Scientist: The target is a DUF6898 domain-containing protein from Hyphomicrobiales, possibly just one domain of it: MKSPPFSDPNEPDLGEVYLEMTSIGGALKVSAIHVATGVEVSSMAPANAARADLQRLMLGKLRARLKREGRI

The starting minibinder is: SRSLEEVLEEFERVAKISGAGFFVDHFKQTMKEKGLREAAKSFYKFVVSFYEDWNPEPLSDEEILAMSEEEIKRLLEEFIEFLKKQ

Predicted starting complex, target first:
Amino acid sequence: MKSPPFSDPNEPDLGEVYLEMTSIGGALKVSAIHVATGVEVSSMAPANAARADLQRLMLGKLRARLKREGRI
Amino acid sequence: SRSLEEVLEEFERVAKISGAGFFVDHFKQTMKEKGLREAAKSFYKFVVSFYEDWNPEPLSDEEILAMSEEEIKRLLEEFIEFLKKQ
Repeated sequence: MKSPPFSDPNEPDLGEVYLEMTSIGGALKVSAIHVATGVEVSSMAPANAARADLQRLMLGKLRARLKREGRI
Repeated sequence: SRSLEEVLEEFERVAKISGAGFFVDHFKQTMKEKGLREAAKSFYKFVVSFYEDWNPEPLSDEEILAMSEEEIKRLLEEFIEFLKKQ
């Protein structure tokens, strides 16, 4: 699944991010992969969560992981 | 102290600003279907999965299911304050 590029003047541009959502037992497993580094974050969400909200939150989670690991 | 309903109203207002309103919707639906403690359990599991920088004391399913309403309100209030600082 592709997501639109995210741009925020106060946040570094991540480049390409791959998002995947899989239905598991009445919930969603959501994964975001930073293409340039291969870093992946995953979360579980309620099945009725809006995709746009999930995309925004997963990008934030990925950015935080990349900052913590010194990749950005 | 505030009622649970008042805490949930603030939670909804704050969560919608950050695009996290679906956590509140899920909490309310689970509370109606399975009770407050089950709602607290699923809420905790989902939000710790999403917010790596929110470091509440680790809680098992059994510990959450034993929490009082006041303890659950306090957990919600802690998360609300975390969201305000995002």

All structures and binding changes here are a computational model's predictions, not observations.

What do p.His26Ser and p.Asn55Lys do to the binder?

Colleague: His26, in the second helix, rests against the target's Pro46, while Asn55, in a loop, has no lasting contact. The modelled interface improves, and this becomes the working design. Ser26 still touches Pro46 and Lys55 stays clear of the target, so the contacts don't explain the gain.

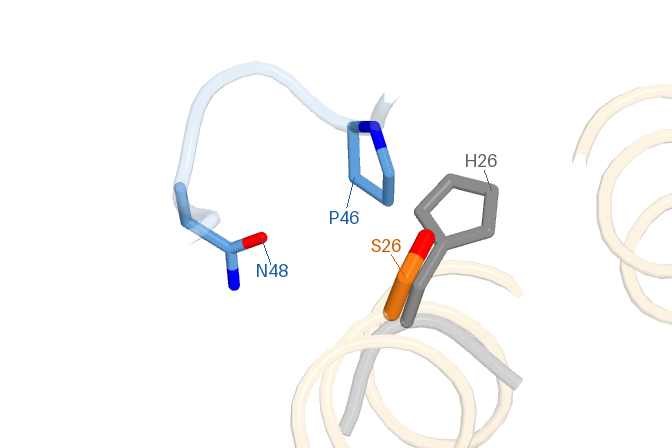
The change p.His26Ser near Pro46 and Asn48, with the old side chain gray, the new one orange and target residues blue. These views use one predicted model apiece and draw its polar contacts as dashes; the description keeps to bonds found in a majority of the models.

Scientist: What about p.Gln29Arg with p.Phe46Ser?

Colleague: Gln29, in the second helix, makes no stable contact. Phe46, in the third, lies against the target's Ala27, Met44, Ala45 and Pro46. This design is far less likely to bind, by the model, and has no reliable placement. A small polar serine probably cannot cover that nonpolar patch.

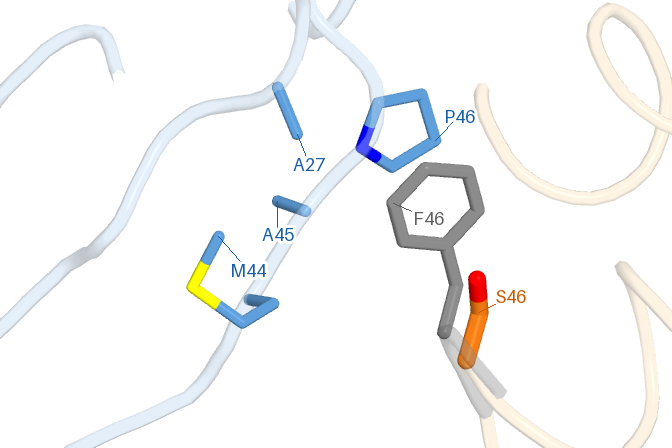
Binder p.Phe46Ser beside the target's Ala27, Met44, Ala45 and Pro46.

Scientist: And p.Phe22Ala with p.Phe46Met?

Colleague: Phe22, in the second helix, contacts the target's Pro46, Ala49, Asp53, Leu54 and Leu57, and Phe46 covers the neighboring patch. The modelled interface deteriorates sharply, leaving the binder's position uncertain. Alanine removes most of a side chain and methionine lacks a flat ring, so either could cost packing.

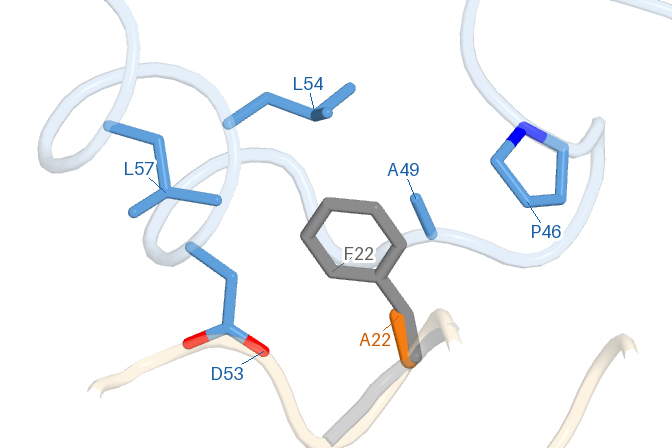
Binder p.Phe22Ala, overlaid on the earlier pose, near the target's Pro46, Ala49 and Leu57.

Scientist: Suppose we pair p.Phe22Leu with p.Ser49Leu.

Colleague: Besides Phe22's packing, this involves Ser49 in the third helix. It touches the target's Ser43, its backbone hydrogen-bonds to Ser43 and Lys61, and its side chain bonds to the backbone of Met44. By the model, binding becomes much less likely, with no dependable arrangement. Leucine has no hydroxyl for Met44 and may crowd that strand.

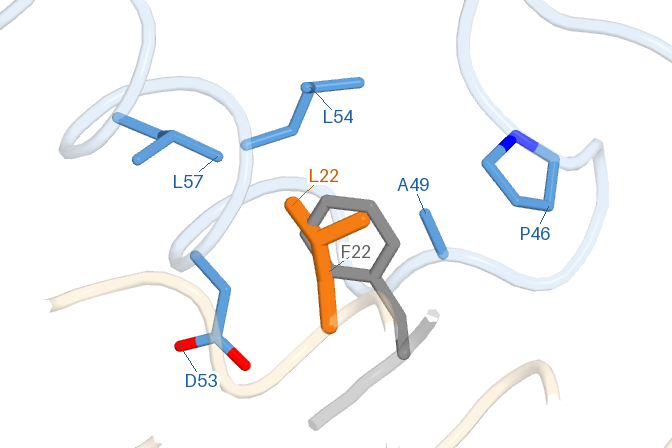
Binder p.Phe22Leu beside the target's Pro46, Ala49, Leu54 and Leu57.

Scientist: What if p.Phe22Leu comes with p.Phe46Gly?

Colleague: Both rings sit against the target's Pro46, from different helices. The modelled interface deteriorates badly, and no convincing complex emerges. Glycine leaves nothing to pack and tends to loosen helices, though leucine may contribute too.

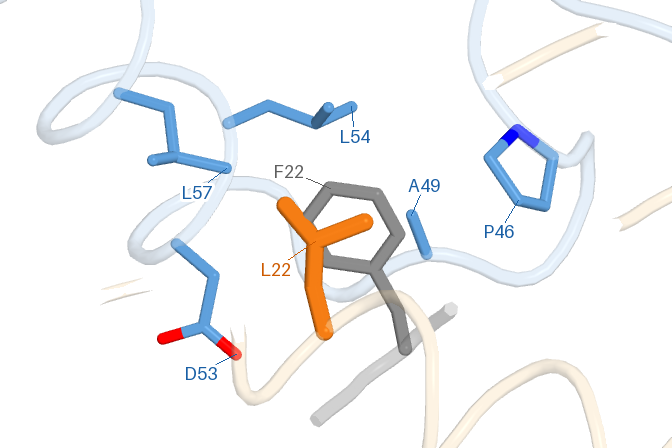
Binder p.Phe22Leu with the target's Pro46, Ala49, Asp53 and Leu57.

Scientist: How about p.Ser26His and p.Phe46Pro?

Colleague: Ser26 touches the target's Pro46, and Phe46 spans Ala27 and Met44 through Pro46. The design is much less likely to bind, by the model, which cannot settle on a pose. The starting binder docks with His26, so I suspect the proline, which removes the ring and interrupts the helix's hydrogen bonding.

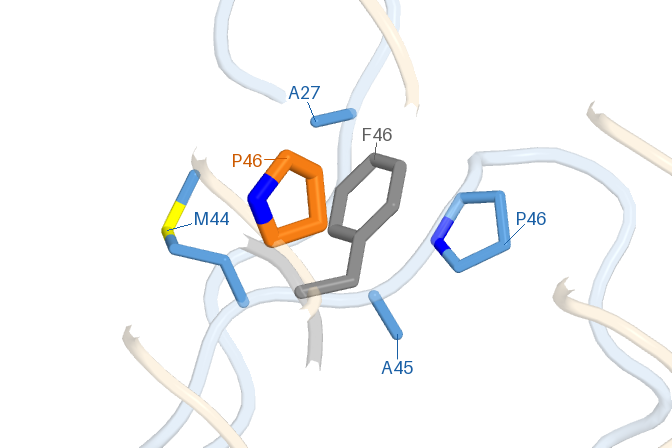
Binder p.Phe46Pro facing the target's Ala27, Met44, Ala45 and Pro46.

Scientist: What happens with p.Ser49Ala and p.Glu52Asp?

Colleague: Ser49 bonds to the target's strand at Ser43 and Met44. Glu52, in the loop after the third helix, leans on the target's Lys61 and forms salt bridges with it, Arg65 and Arg68. The modelled interface deteriorates greatly, and the docking becomes unreliable. Alanine lacks the hydroxyl, and aspartate keeps the charge but may be too short to reach those partners.

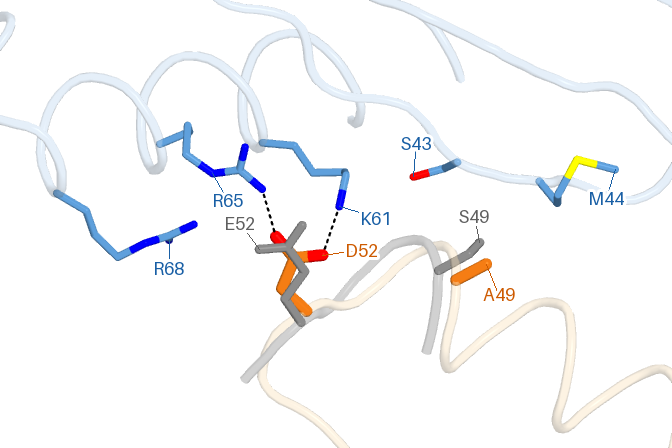
Binder p.Ser49Ala and p.Glu52Asp near the target's Ser43, Met44, Lys61, Arg65 and Arg68.

Scientist: And p.Phe22Tyr together with p.Glu52Pro?

Colleague: Phe22 lies between the target's Pro46 and Leu57, while Glu52 pairs with the basic cluster. By the model, this design is far less likely to bind, and its orientation is unresolved. Proline removes the charge and constrains the loop, and tyrosine's hydroxyl may fit poorly in a largely nonpolar site.

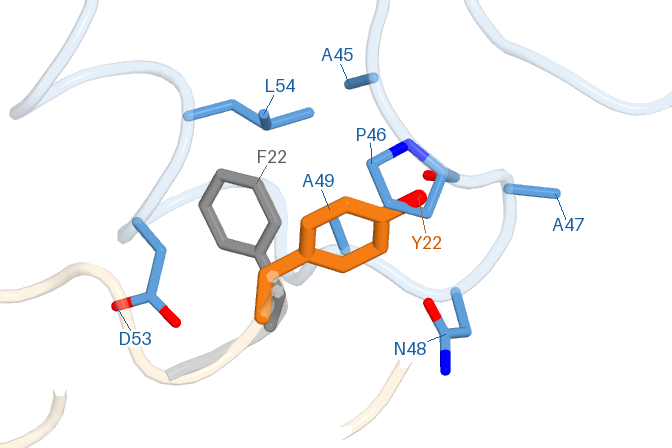
Binder p.Phe22Tyr, overlaid on the earlier pose, near the target's Pro46, Ala49, Asp53 and Leu54.

Scientist: What do p.Phe46Ile and p.Phe50Leu give?

Colleague: Phe46 covers the patch around the target's Met44. Phe50, a helical turn along, meets the target's Ser43, Ala45, Leu54, Leu57 and Met58. There is a steep deterioration in the modelled interface, with no trustworthy pose. Both replacements are hydrophobic, which suggests that shape and reach also matter on this helix.

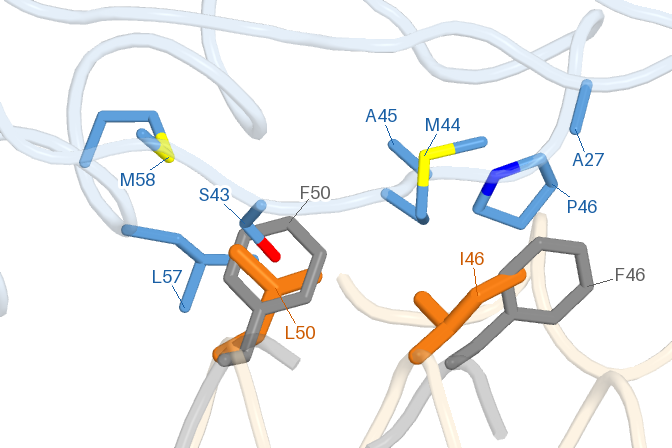
Binder p.Phe46Ile and p.Phe50Leu with the target's Ala27, Met44, Pro46, Leu57 and Met58.

Scientist: Then p.Phe22His with p.Phe46Pro?

Colleague: The original rings flank the target's Pro46, with Phe22 extending to Leu57 and Phe46 to Ala27. Binding is far less likely, by the model, and no clear docking appears. Histidine brings polarity to an oily contact, and proline may again distort the third helix.

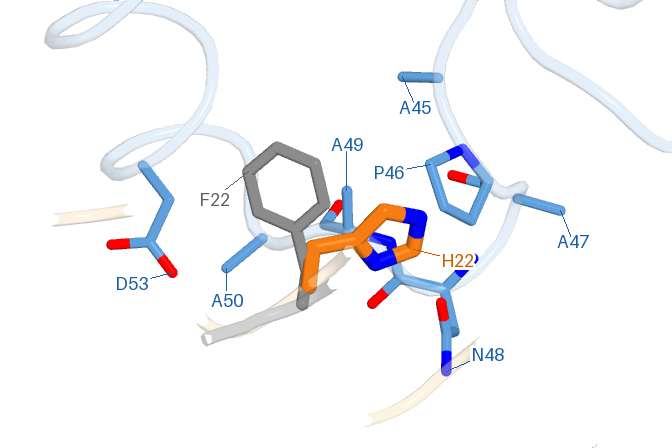
Binder p.Phe22His, overlaid on the earlier pose, near the target's Pro46, Ala49 and Asp53.

Scientist: How do p.Phe22Ile and p.Gln29Arg fare?

Colleague: Phe22 touches the target's Pro46, Ala49, Asp53, Leu54 and Leu57, while Gln29 has no regular partner. This design is more likely to bind, by the model, and becomes the working design. Ile22 keeps Ala49, Asp53 and Leu57, and Arg29 hydrogen-bonds to the target's Asn48. The binder's Phe23 now reaches Leu57, while Phe50 leaves Leu54. Repacking or the new bond could explain the gain. Since Arg29 is tolerated here, Ser46 looks the likelier problem in their earlier pairing.

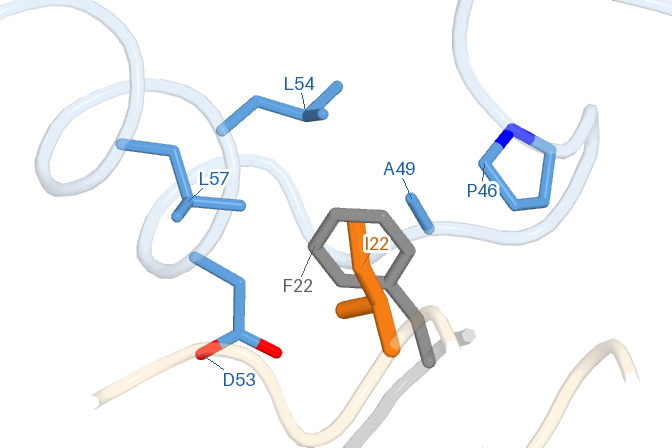
Binder p.Phe22Ile beside the target's Pro46, Ala49, Asp53, Leu54 and Leu57.

Scientist: From there, what about p.Ser26His and p.Arg29Glu?

Colleague: Ser26 sits on the target's Pro46, and Arg29 bonds to its Asn48. The modelled interface deteriorates, so we keep Ser26 and Arg29. His26 and Glu29 retain those same partners, which leaves the contacts uninformative. Extra bulk or the reversed charge might be responsible.

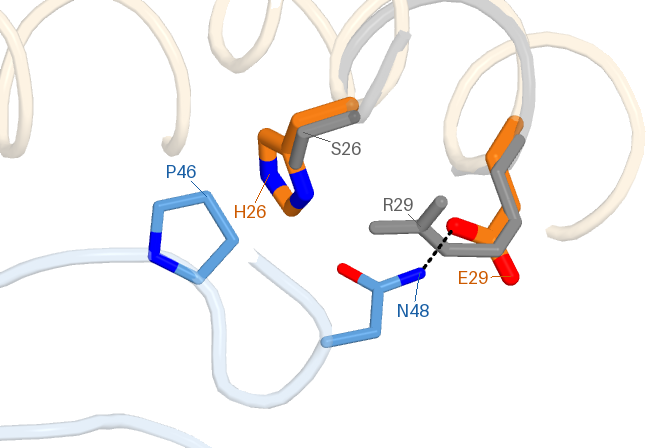
Binder p.Ser26His and p.Arg29Glu near the target's Pro46 and Asn48.

Scientist: And p.Phe23Tyr with p.Ser49Met?

Colleague: Phe23, in the second helix, rests on the target's Leu57, and Ser49 bonds to Ser43, Met44 and Lys61. The model finds this design much less likely to bind and cannot place it with confidence. Methionine, like leucine and alanine, lacks serine's hydroxyl, a plausible common cause, though tyrosine's added polarity could also matter.

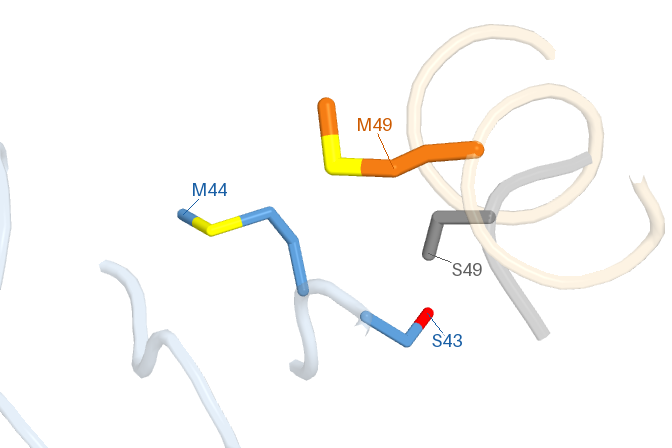
Binder p.Ser49Met beside the target's Ser43 and Met44.

Scientist: What follows from p.Ile22Phe and p.Phe46Ile?

Colleague: Ile22 contacts the target's Ala49, Asp53 and Leu57, and Phe46 still covers Ala27 and Met44 through Pro46. The modelled interface deteriorates severely, with no credible pose. Earlier designs dock with Phe22, so Ile46 is the stronger suspect, perhaps too short for that patch.

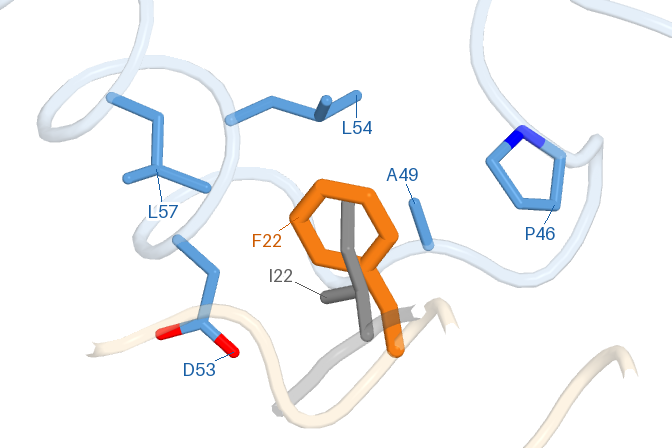
Binder p.Ile22Phe near the target's Pro46, Ala49, Asp53, Leu54 and Leu57.

Scientist: Suppose we make p.Gly21Arg and p.Phe50Met.

Colleague: Gly21, in the second helix, holds no contact, while Phe50 meets the target's Ser43, Ala45, Leu57 and Met58. The modelled interface improves, giving a new working design. Met50 packs against Ser43, Leu57 and Met58, and its backbone hydrogen-bonds to Ser43. The binder's Ser49 now bonds to Ser43 through its side chain instead of its backbone, and Phe23 gains the target's Pro46. Flexible methionine may let the helix settle against the strand. Arg21 has no steady partner, but could stabilize its own helix better than glycine.

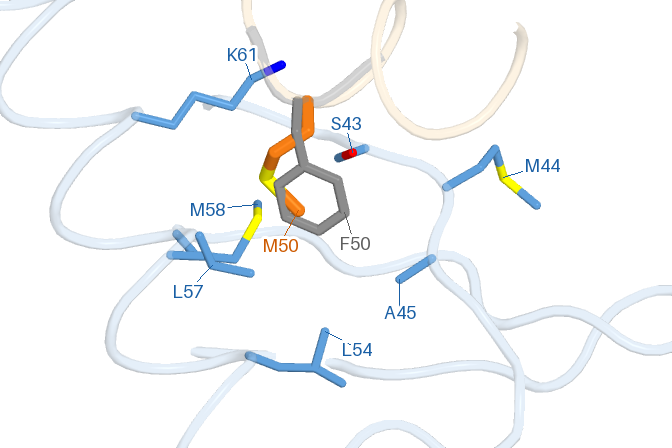
Binder p.Phe50Met among the target's Ser43, Ala45, Leu57 and Met58.

Scientist: What about p.Gly19Ala and p.Asp25Asn?

Colleague: Gly19, in a loop, grazes the target's Leu57, and Asp25, in the second helix, has no stable contact. By the model, the design is far less likely to bind. The binder shifts, with Ala19 still grazing Leu57, Asn25 bonding to the target's Asp53, and Ser26, Arg29 and Thr30 engaging its Asn48. Meanwhile Ile22 loses the target's Ala49, Phe23 loses Leu57 and Ser26 loses Pro46. The new contacts apparently cannot repay that packing, and the loop may need glycine's flexibility.

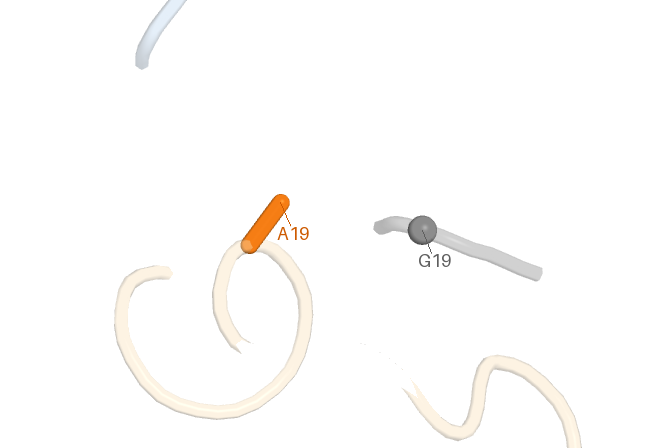
Binder p.Gly19Ala, with the old binder overlaid on the new pose and no target residue near enough to draw.

Scientist: And p.Asp25Asn with p.Phe46Ser?

Colleague: Asp25 has no partner, whereas Phe46 spans the target's Ala27, Met44, Ala45 and Pro46. Here the modelled interface deteriorates greatly. Asn25 makes no lasting contact, and Ser46 retains only Ala45 and Pro46. The binder's Ser49 loses its bonds to Ser43 and Lys61, and Met50 its bond to Ser43. Added contacts with the target's Asn48 and Met44 don't compensate. The ring may help hold those hydrogen bonds in place.

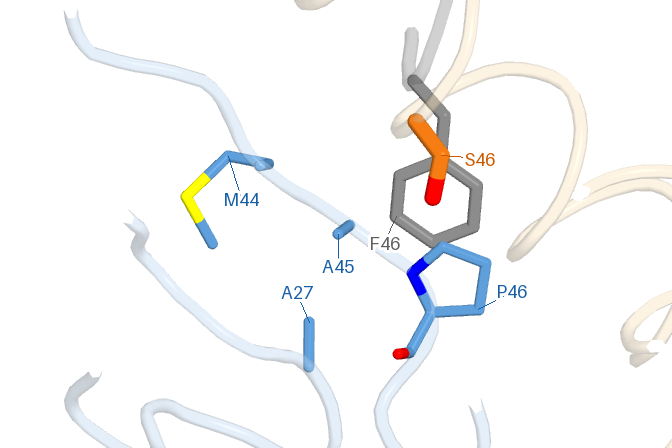
Binder p.Phe46Ser opposite the target's Ala27, Met44, Ala45 and Pro46.

Scientist: How does p.Gly19Ala combine with p.Phe46Ser?

Colleague: Gly19 brushes the target's Leu57, and Phe46 covers its usual patch. This design is much less likely to bind, by the model. Ala19 packs against the target's Asp53 and Leu57, and Arg21 forms a salt bridge with that aspartate, but Ser46 only skims Ser43 through Pro46. Lost ring packing probably outweighs the gains, although neither change appears alone.

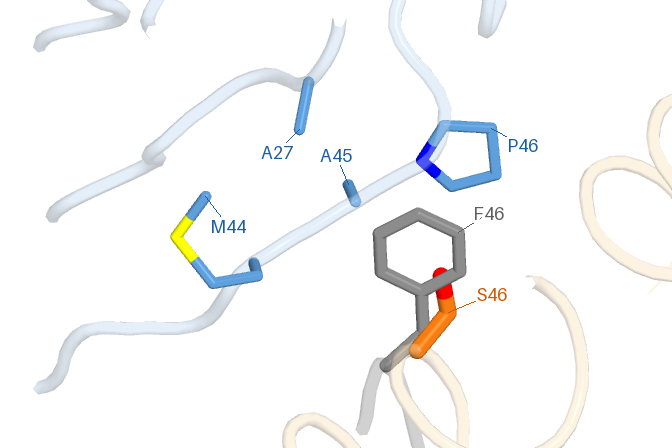
Binder p.Phe46Ser near the target's Ala27 and Met44 through Pro46.

Scientist: What about p.Glu52Tyr and p.Asp53Trp?

Colleague: Glu52 forms salt bridges with the target's Lys61, Arg65 and Arg68, and the binder's Asp53, in the same loop, pairs with Arg68. The modelled interface deteriorates, so the working design stands. Tyr52 still leans on Lys61 and Ser49 gains packing against Met44, but Trp53 finds no steady partner and the loop's salt bridges vanish. That positive surface seems to prefer acids to aromatic bulk.

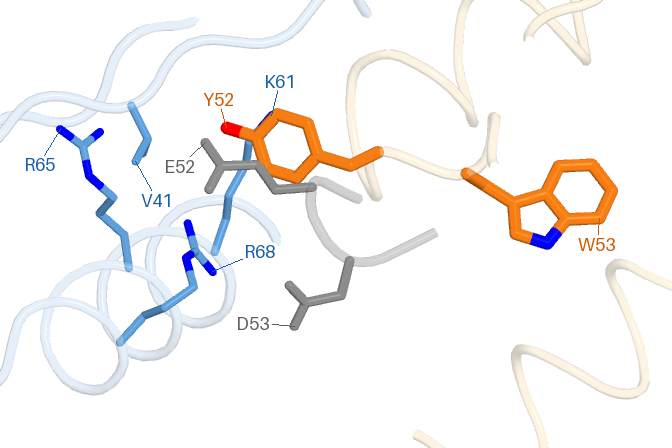
Binder p.Glu52Tyr and p.Asp53Trp near the target's Val41, Lys61, Arg65 and Arg68.

Scientist: Which design is best overall?

Colleague: The one carrying p.Gly21Arg, p.Phe22Ile, p.His26Ser, p.Gln29Arg, p.Phe50Met and p.Asn55Lys. By the model, it is far more likely to bind than the start, and its interface is confidently predicted: SRSLEEVLEEFERVAKISGARIFVDSFKRTMKEKGLREAAKSFYKFVVSMYEDWKPEPLSDEEILAMSEEEIKRLLEEFIEFLKKQ

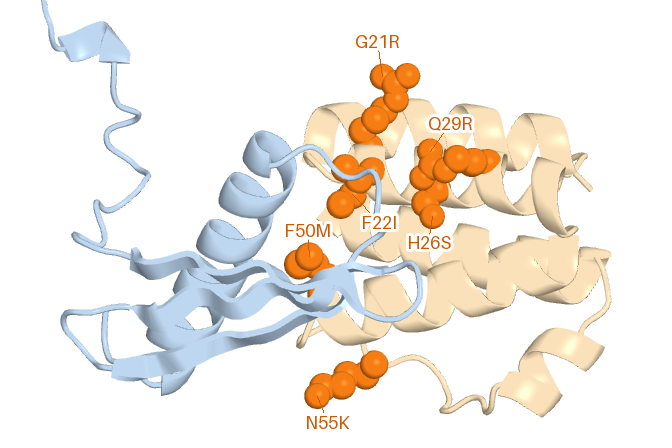
The final complex, with the target pale blue, the binder pale orange and side chains that differ from the start as orange spheres.

Scientist: So what does this target want from a binder?

Colleague: The predictions favor a hydrophobic center bordered by hydrogen bonds and acids, though paired changes leave individual contributions uncertain. The binder's Phe46 supplies a broad ring over the target's Ala27, Met44, Ala45 and Pro46, and every design replacing it fares far worse. Nonpolar Ile22 and Phe23 cover the target's Pro46 and Leu57, with small Ser26 alongside Pro46, while flexible Met50 fits against Ser43, Leu57 and Met58.

Position 49 favors serine, small and able to hydrogen-bond to the target's Ser43 and Met44. The binder's Glu52 and Asp53 provide negative charge for the Lys61, Arg65 and Arg68 cluster, with glutamate's length probably useful.

The predictions argue against proline or glycine in place of Phe46, nonpolar replacements for Ser49, removing the loop's acids, and trading central packing for polar contacts at the rim. They also suggest keeping Gly19 and Asp25.